User: The target is a metallo-beta-lactamase domain-containing protein from an Opitutae bacterium.

Target sequence: MDFQPIQITQWVSDKDKLDLFGREVDVLHVPGHCPGNVAFHVPSEGWCFVGDAIFAGSIGRTDLPGGDFATLEKSIKEKLYTLPPATSLHPGHGPDTTVEREMATNPFVPA

Starting nanobody, numbered sequentially: QVQLQESGGGLVQAGGSLRLSCAASGNTDSIYAMGWYRQAPGKEREFVAAINRDGNIAYADSVKGRFTISRDNAKNTVYLQMNSLKPEDTAVYYCASNGQYYWGQGTQVTVSS

Predicted complex (target, then binder):
């Protein structure tokens, strides 16, 4: 069975839902690294592409213009830590992780 | 690209102290957070301590009160002062940055009873 890569071909906002090869994609606004930062949650697969919002054991930068630690902390707790616990988090850098692993172990934003 | 170079590991008696250093080089403007992880034989790599440019610091419960992480931003260097060392602290200690994206090669810490 050949697996085809997922391609995203349209601009999205926080309230948008996308259809990607028959998969619903929820757009989550997760500001704090930058004001317009977004994540893409694919509920049918248990995936969430989180960019630079959260990393395995860390978080995105908040010390650049437009960044704010308290805002990012709120975004992670309210938008990411509320996803199903087994959801895979796919960061822009570093290894994949899960919601439950980061809730239990992330030193900068504990659950 | 960022390179991380650990130093300061070695053999020490229980109750003793060591100070680890991790110097970062290359595109260091991209580094926001640095930290230490450790891996004992047959175990998963586990978190030890981390610090970011906002001054937020975190420690694993097993090292709180004994280990102190600090950062010299001018030298792009992070230090781990390890006091009251125990045999269970024996591990390879790895420096890491930005969500474990960059890793050093590791430095051995061995604590003898």
């Amino acid at each position: 069975m050949d697996f085809q890569p997922i391609q995203i071909t349209q601009w999205v906002s926080d309230k948008d839902k996308l259809d990607l090869f028959g998969r619903e994609v929820d757009v989550l606004h997760v500001p704090g690294h930058c004001p317009g930062n977004v994540a893409f949650h694919v509920p049918s697969e248990g995936w969430c592409f989180v960019g630079d919002a959260i990393f395995a054991g860390s978080i995105g930068r908040t010390d650049l213009p437009g960044g704010d630690f308290a805002t990012l902390e709120k975004s992670i707790k309210e938008k990411l830590y509320t996803l199903p616990p087994a959801t895979s988090l796919h960061p822009g850098h570093g290894p994949d992780t899960t919601v439950e692993r980061e809730m239990a172990t992330n030193p900068f934003v504990p659950a | 690209q960022v390179q991380l170079q650990e130093s300061g590991g070695g053999l020490v008696q229980a109750g003793g102290s060591l100070r680890l250093s991790c110097a970062a080089s290359g595109n260091t403007d991209s580094i926001y957070a640095m930290g230490w992880y450790r891996q004992a034989p047959g175990k998963e790599r586990e978190f030890v301590a981390a610090i970011n440019r906002d001054g937020n610091i975190a420690y694993a419960d097993s090292v709180k009160g004994r280990f102190t992480i600090s950062r010299d931003n001018a030298k792009n260097t992070v230090y781990l002062q390890m006091n009251s060392l125990k045999p269970e602290d024996t591990a390879v200690y790895y420096c890491a940055s930005n969500g474990q994206y960059y890793w050093g090669q590791g430095t051995q810490v061995t604590v003898s009873s």

Expert: All structures and outcomes here reflect how a computer model sees the interface, not laboratory measurements.

User: What do the nanobody mutations Ile51→Trp and Asn98→Asp do?

Expert: They are predicted to improve binding, and this candidate becomes the working design. Position 51 in CDR2 only grazes target Phe108 with either residue. In CDR3, Asn98 has no consistent contact, whereas Asp98 brushes target Phe55 and Ser58. Nanobody Tyr32 also gains contact with target Ile59. Neither mutation can be credited separately.

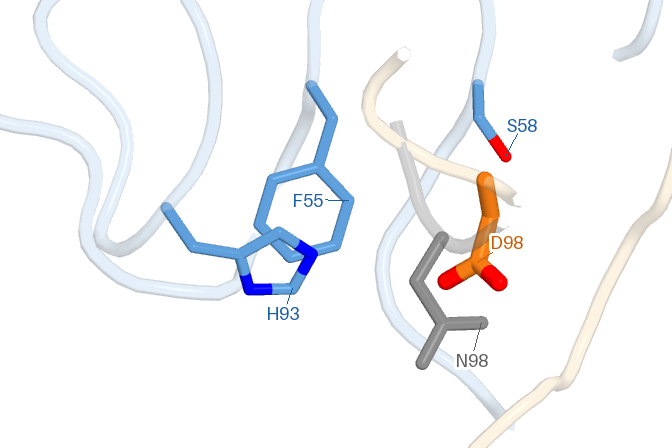
Asn98→Asp near target Phe55, Ser58 and His93, with the old side chain gray, the new one orange and target residues blue. Here and below, any dashes link polar atoms that lie close in one sampled model; the text counts only contacts that most of the models share.

User: What about Ala50→Val with Asp54→Ser, both in CDR2?

Expert: That is a large predicted loss, with no reliable placement of the nanobody. Ala50 lies against target Pro107 and Phe108, where valine may be too bulky. Serine may be too short to keep Asp54's hydrogen bond to target Thr62.

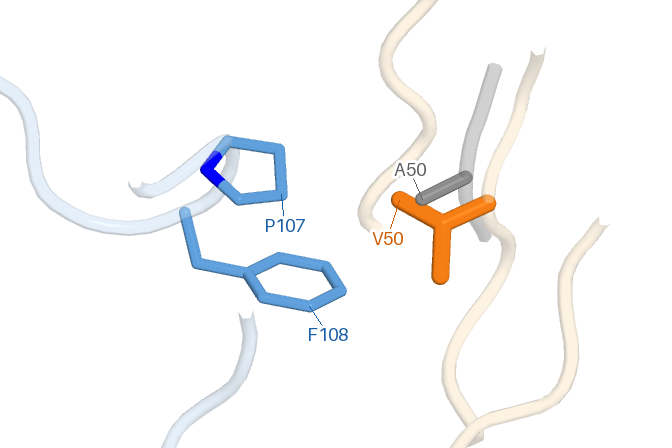
Ala50→Val beside target Pro107 and Phe108.

User: And Asp98→Asn with Gly99→Ala?

Expert: The pair underperforms badly in silico, leaving the binding mode uncertain. Asp98 loses its charge, while Gly99, which skims target residues including Phe55, Ala56 and Ser58, gains a methyl group. CDR3 may need glycine's small size or backbone freedom.

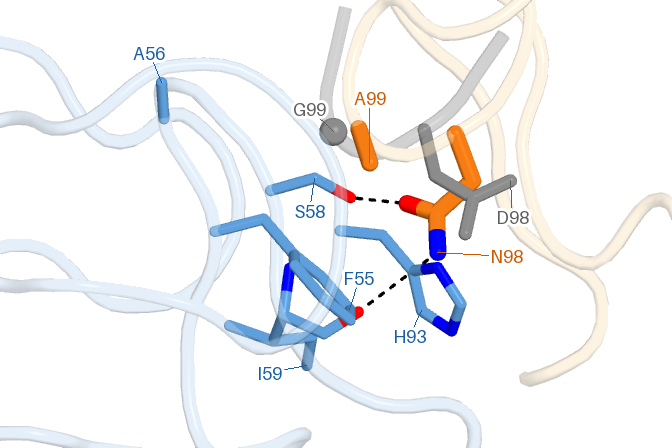
Gly99→Ala and Asp98→Asn near target Phe55, Ala56, Ser58, Ile59 and His93.

User: How do Ala33→Ile and Asp54→Val fare?

Expert: They are predicted to impair binding severely, and no dependable complex emerges. Ala33 in CDR1 rests against target Phe108, where isoleucine may not fit. Valine's side chain cannot replace Asp54's hydrogen bond to target Thr62.

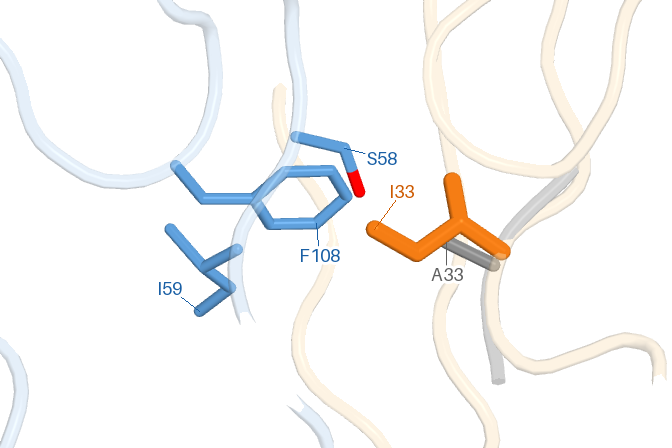
Ala33→Ile near target Ser58, Ile59 and Phe108.

User: What happens with Tyr32→Asn and Asp98→Ser?

Expert: This candidate is predicted to bind far more weakly, with no settled position on the target. Tyr32 in CDR1 lies along target Ile59, Gly60, Arg61 and Asp63 and hydrogen-bonds to Thr62. Asparagine probably cannot cover that loop, though losing Asp98 may also matter.

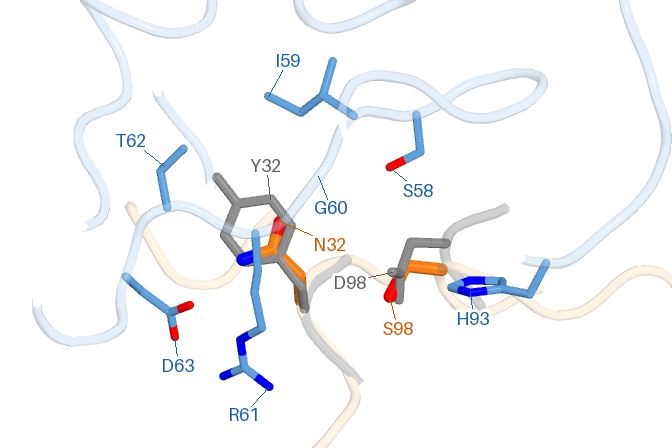
Tyr32→Asn and Asp98→Ser, laid onto the earlier pose, near target Ser58 through Asp63 and His93.

User: Ala50→Leu together with Gly99→Ile?

Expert: The result is a steep predicted loss without a trustworthy pose. Both add bulk where small residues approach the target, Ala50 at Pro107 and Phe108, and Gly99 around Ala56 and Ser58. Crowding at either site is plausible.

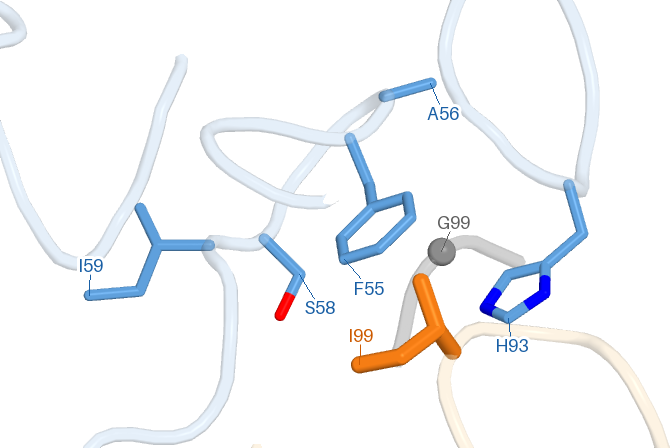
Gly99→Ile near target Phe55, Ala56, Ser58, Ile59 and His93.

User: How about Tyr32→Leu and Gln100→Thr?

Expert: They underperform by a wide margin in silico, and the docking is unresolved. Leucine is hydrophobic but lacks the flat ring and hydroxyl that Tyr32 offers the target loop. Gln100 in CDR3 only lightly touches target Ala56, Gly57 and Pro95, so its share is unclear.

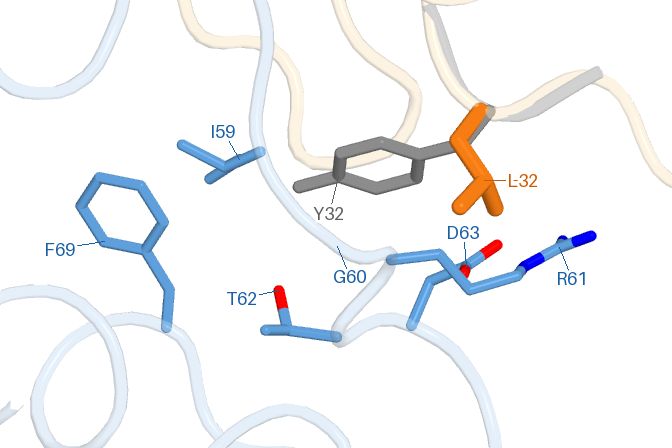
Tyr32→Leu, laid onto the earlier pose, beside target Ile59 through Asp63 and Phe69.

User: And Ile31→Leu with Tyr32→Gln?

Expert: Binding is predicted to be much weaker, with no convincing arrangement of the two proteins. Ile31 merely brushes target Arg61, so the likelier cause is losing Tyr32's broad contact. Glutamine can hydrogen-bond but has no aromatic surface.

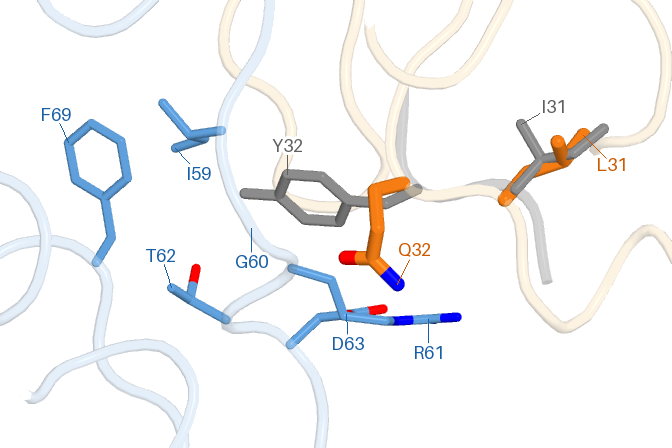
Tyr32→Gln and Ile31→Leu, laid onto the earlier pose, near target Ile59 through Asp63 and Phe69.

User: What does Ala33→Ser do alone?

Expert: It outperforms in silico and joins the working design. Serine keeps alanine's contact with target Phe108 and adds a hydrogen bond to target Ser58. The gain probably comes from reaching a polar partner with little extra bulk.

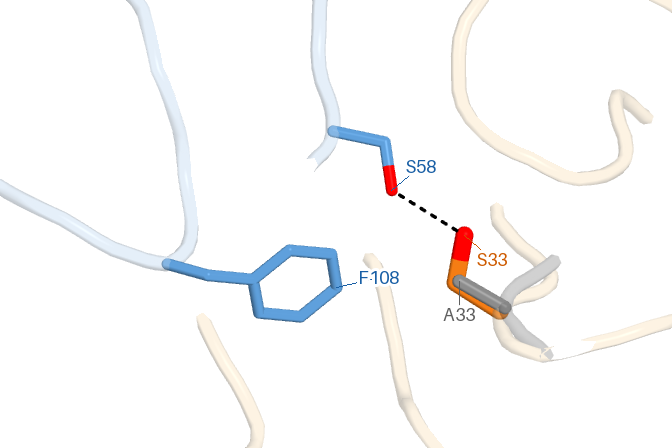
Ala33→Ser with target Ser58 and Phe108.

User: What about Tyr32→Ser and Arg53→Ser?

Expert: Together they bring a large predicted loss. Ser32 makes no lasting contact with the loop that tyrosine covers. In CDR2, Ser53 removes a positive charge close to target Arg61, but only grazes Asp63, which Arg53 leans against. Nanobody Ala50 and Gln100 also lose contact with target Pro107 and Pro95, respectively. Any relief of repulsion seems outweighed.

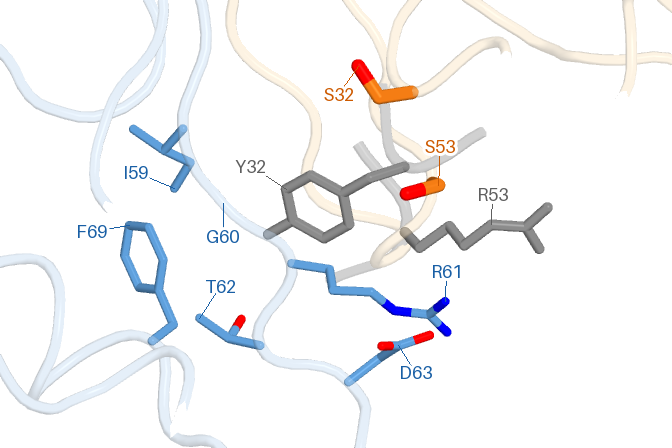
Tyr32→Ser and Arg53→Ser near target Ile59 through Asp63 and Phe69.

User: And Asp98→Leu on its own?

Expert: It is predicted to impair binding sharply. Asp98 skims target Ala56, Ser58 and His93, whereas leucine meets Gly57 and Pro107 in a shifted pose. Nanobody Asp29 loses its backbone hydrogen bond to target Arg61, and Tyr32 leaves target Ile59 and Gly60. The new hydrophobic contact seems to come at CDR1's expense.

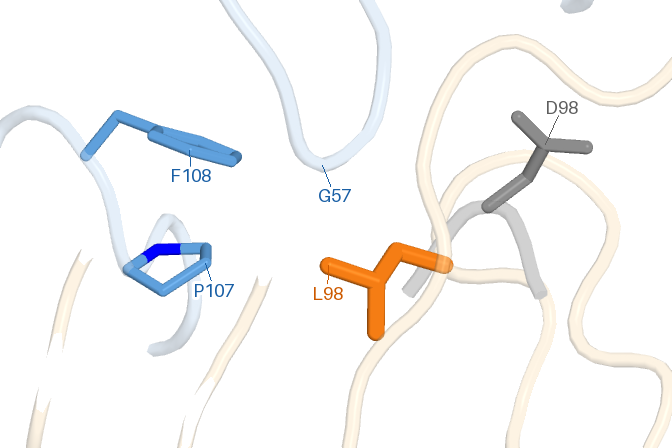
Asp98→Leu near target Gly57, Pro107 and Phe108, with the old binder laid onto the new pose.

User: How do Asp54→Asn and Gly99→Arg compare?

Expert: They fall far behind in silico, with no credible bound position. Asparagine keeps Asp54's shape but removes the charge from its hydrogen bond to target Thr62. Arginine puts a long, charged chain where Gly99 skirts target Ala56, Gly57 and Ser58. Either could be responsible.

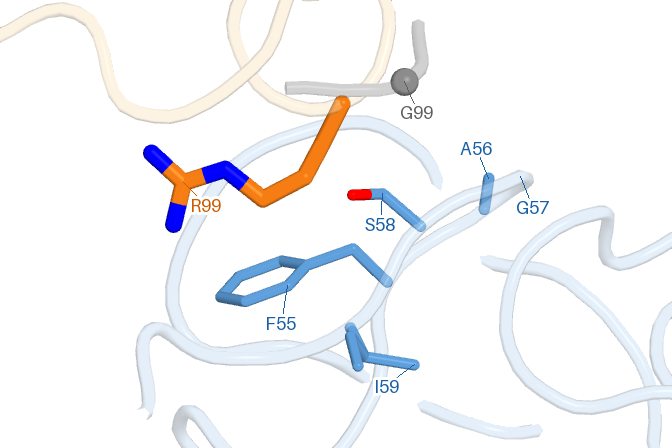
Gly99→Arg near target Phe55 through Ile59.

User: Asp54→Leu with Tyr101→His?

Expert: The predicted loss is large. Leu54 trades the hydrogen bond to target Thr62 for contact with Gly60 and Arg61. In CDR3, Tyr101 sits against target His93 and Gly94, while histidine meets Pro95 instead. CDR1 also loses the Asp29 hydrogen bond and some Tyr32 contact, suggesting a disturbed fit.

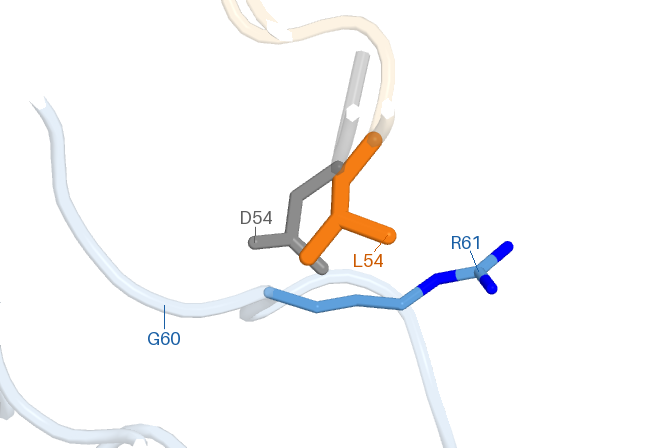
Asp54→Leu beside target Gly60 and Arg61, with the old binder laid onto the new pose.

User: What about Ser33→Ala and Gly99→Ala?

Expert: This candidate underperforms in silico. Ala33 still touches target Phe108 but gives up the hydrogen bond to target Ser58. Ala99 settles against target Phe55, while nanobody Gln100 loses target Pro95. A methyl group can apparently fit at 99, and undoing the serine may explain the decline.

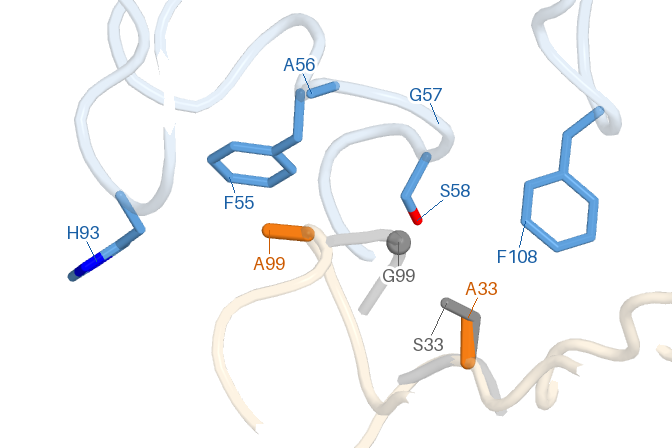
Gly99→Ala and Ser33→Ala near target Phe55 through Ser58, His93 and Phe108.

User: And Trp51→Val with Ala58→Ser?

Expert: The pair is predicted to bind more tightly, and both mutations enter the working design. Valine, like tryptophan, only grazes target Phe108. Nanobody Ser58 in CDR2 keeps alanine's contact with target Pro107 and adds a hydrogen bond to its backbone. That bond is a plausible cause, though valine may contribute.

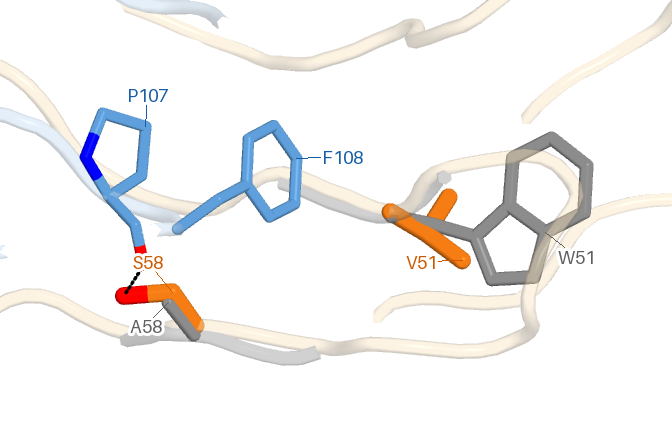
Ala58→Ser and Trp51→Val near target Pro107 and Phe108.

User: What does Asn52→Lys do?

Expert: It causes a large predicted loss by itself, and the nanobody cannot be placed reliably. Asn52 in CDR2 rests against target Phe108, and a long, charged lysine probably suits that hydrophobic surface poorly.

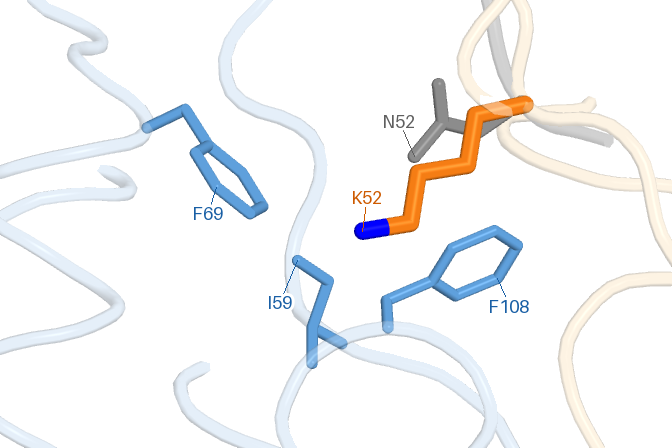
Asn52→Lys, laid onto the earlier pose, near target Ile59, Phe69 and Phe108.

User: How about Tyr32→Trp and Asp54→Leu?

Expert: They are predicted to impair binding greatly. Tryptophan still covers target Gly60, Arg61 and Asp63, but hydrogen-bonds to the Ile59 backbone instead of Thr62. Leu54 touches target Asp63 and also gives up Thr62. Nanobody Arg53 loses target Asp63, and Gln100 loses target Pro95. An aromatic ring seems insufficient once both bonds to Thr62 are gone.

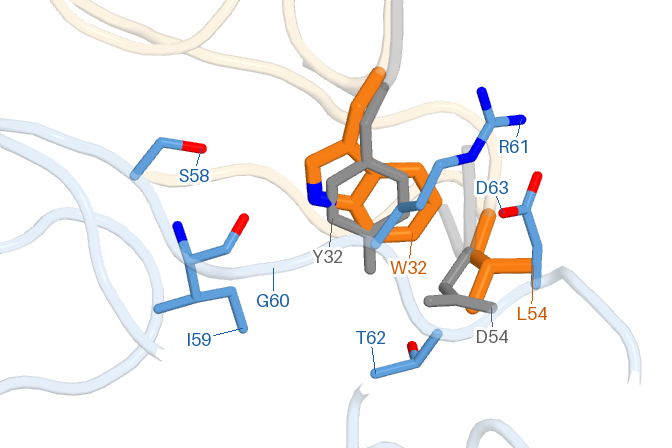
Tyr32→Trp and Asp54→Leu beside target Ser58 through Asp63.

User: Val51→Ile with Asn52→Asp?

Expert: That candidate underperforms heavily in silico. Both positions keep their contact with target Phe108, faint in the case of 51, yet nanobody Tyr32 loses target Ile59 and Gly60, and Arg53 loses target Asp63. A charge beside Phe108 may again be unfavorable, though isoleucine's role is not isolated.

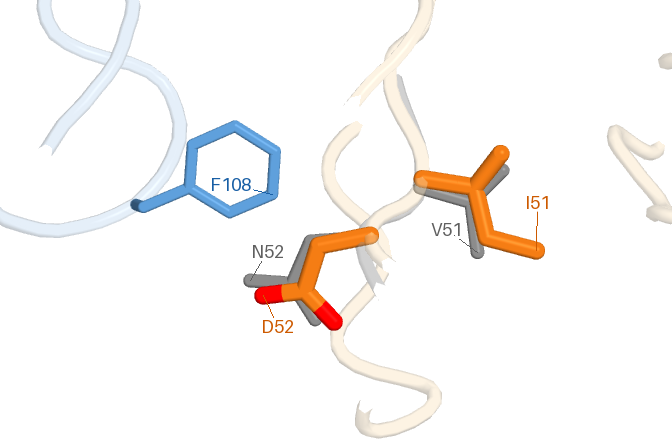
Asn52→Asp and Val51→Ile beside target Phe108.

User: And Val51→Ile with Ser58→Ala?

Expert: Much weaker binding is predicted. Ala58 still touches target Pro107 but cannot hydrogen-bond to its backbone. Nanobody Tyr32 loses target Ile59, and Gln100 loses its backbone hydrogen bond with target Ala56. This fits a useful role for the serine, but isoleucine could matter too, although its faint contact with target Phe108 does not show how.

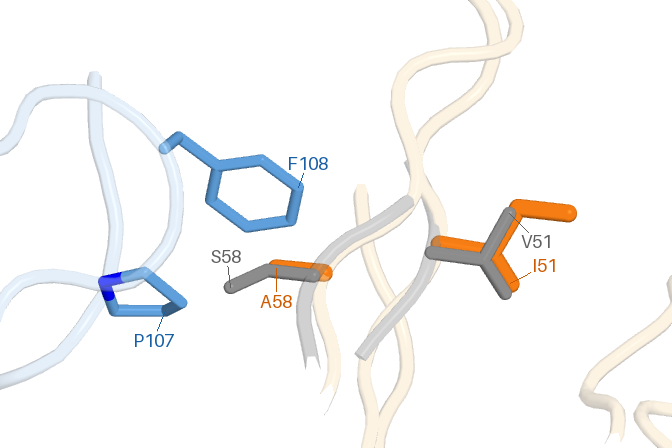
Ser58→Ala and Val51→Ile near target Pro107 and Phe108.

User: Which design is best overall?

Expert: It is the working design carrying Ala33→Ser, Ile51→Val, Ala58→Ser and Asn98→Asp. It far outperforms the starting nanobody in silico, and its interface is modelled with confidence.

Final sequence: QVQLQESGGGLVQAGGSLRLSCAASGNTDSIYSMGWYRQAPGKEREFVAAVNRDGNISYADSVKGRFTISRDNAKNTVYLQMNSLKPEDTAVYYCASDGQYYWGQGTQVTVSS

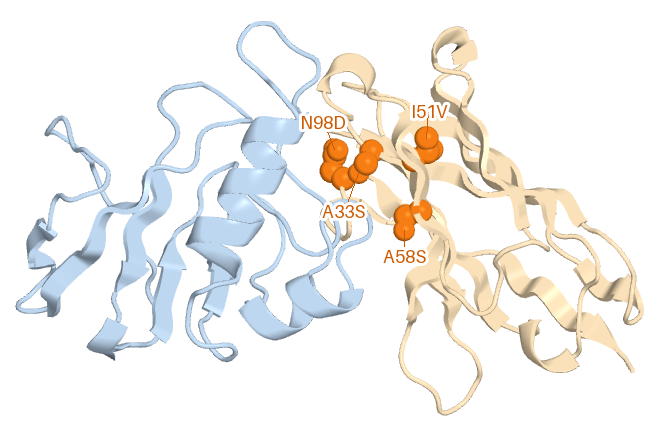
The whole final complex, with the target pale blue, the nanobody pale orange and side chains that differ from the start as orange spheres.

User: What does this target want from a binder?

Expert: Along the target loop from Ile59 to Asp63, the predictions favor nanobody Tyr32, with its broad ring and hydroxyl, and Asp54, both hydrogen-bonding to Thr62. Every candidate replacing either shows a large predicted loss, though always alongside a second mutation.

Around target Pro107 and Phe108, they favor compact, uncharged nanobody residues: Ala50, Asn52, and serines at 33 and 58, which add hydrogen bonds to target Ser58 and the Pro107 backbone, respectively. Framework Phe47 and CDR2 Asn56 complete that patch. In CDR3, they favor keeping Asp98 and Gly99, with Gln100 against target Ala56 and Pro95, and Tyr101 against target His93 and Gly94.

The clearest mutations to avoid are leucine at 98 and lysine at 52, each a large predicted loss alone. On the weaker evidence of paired mutations, the predictions also disfavor bulky side chains at 33, 50 and 99, a negative charge at 52, and trading the hydrogen bonds to target Thr62 for hydrophobic contact.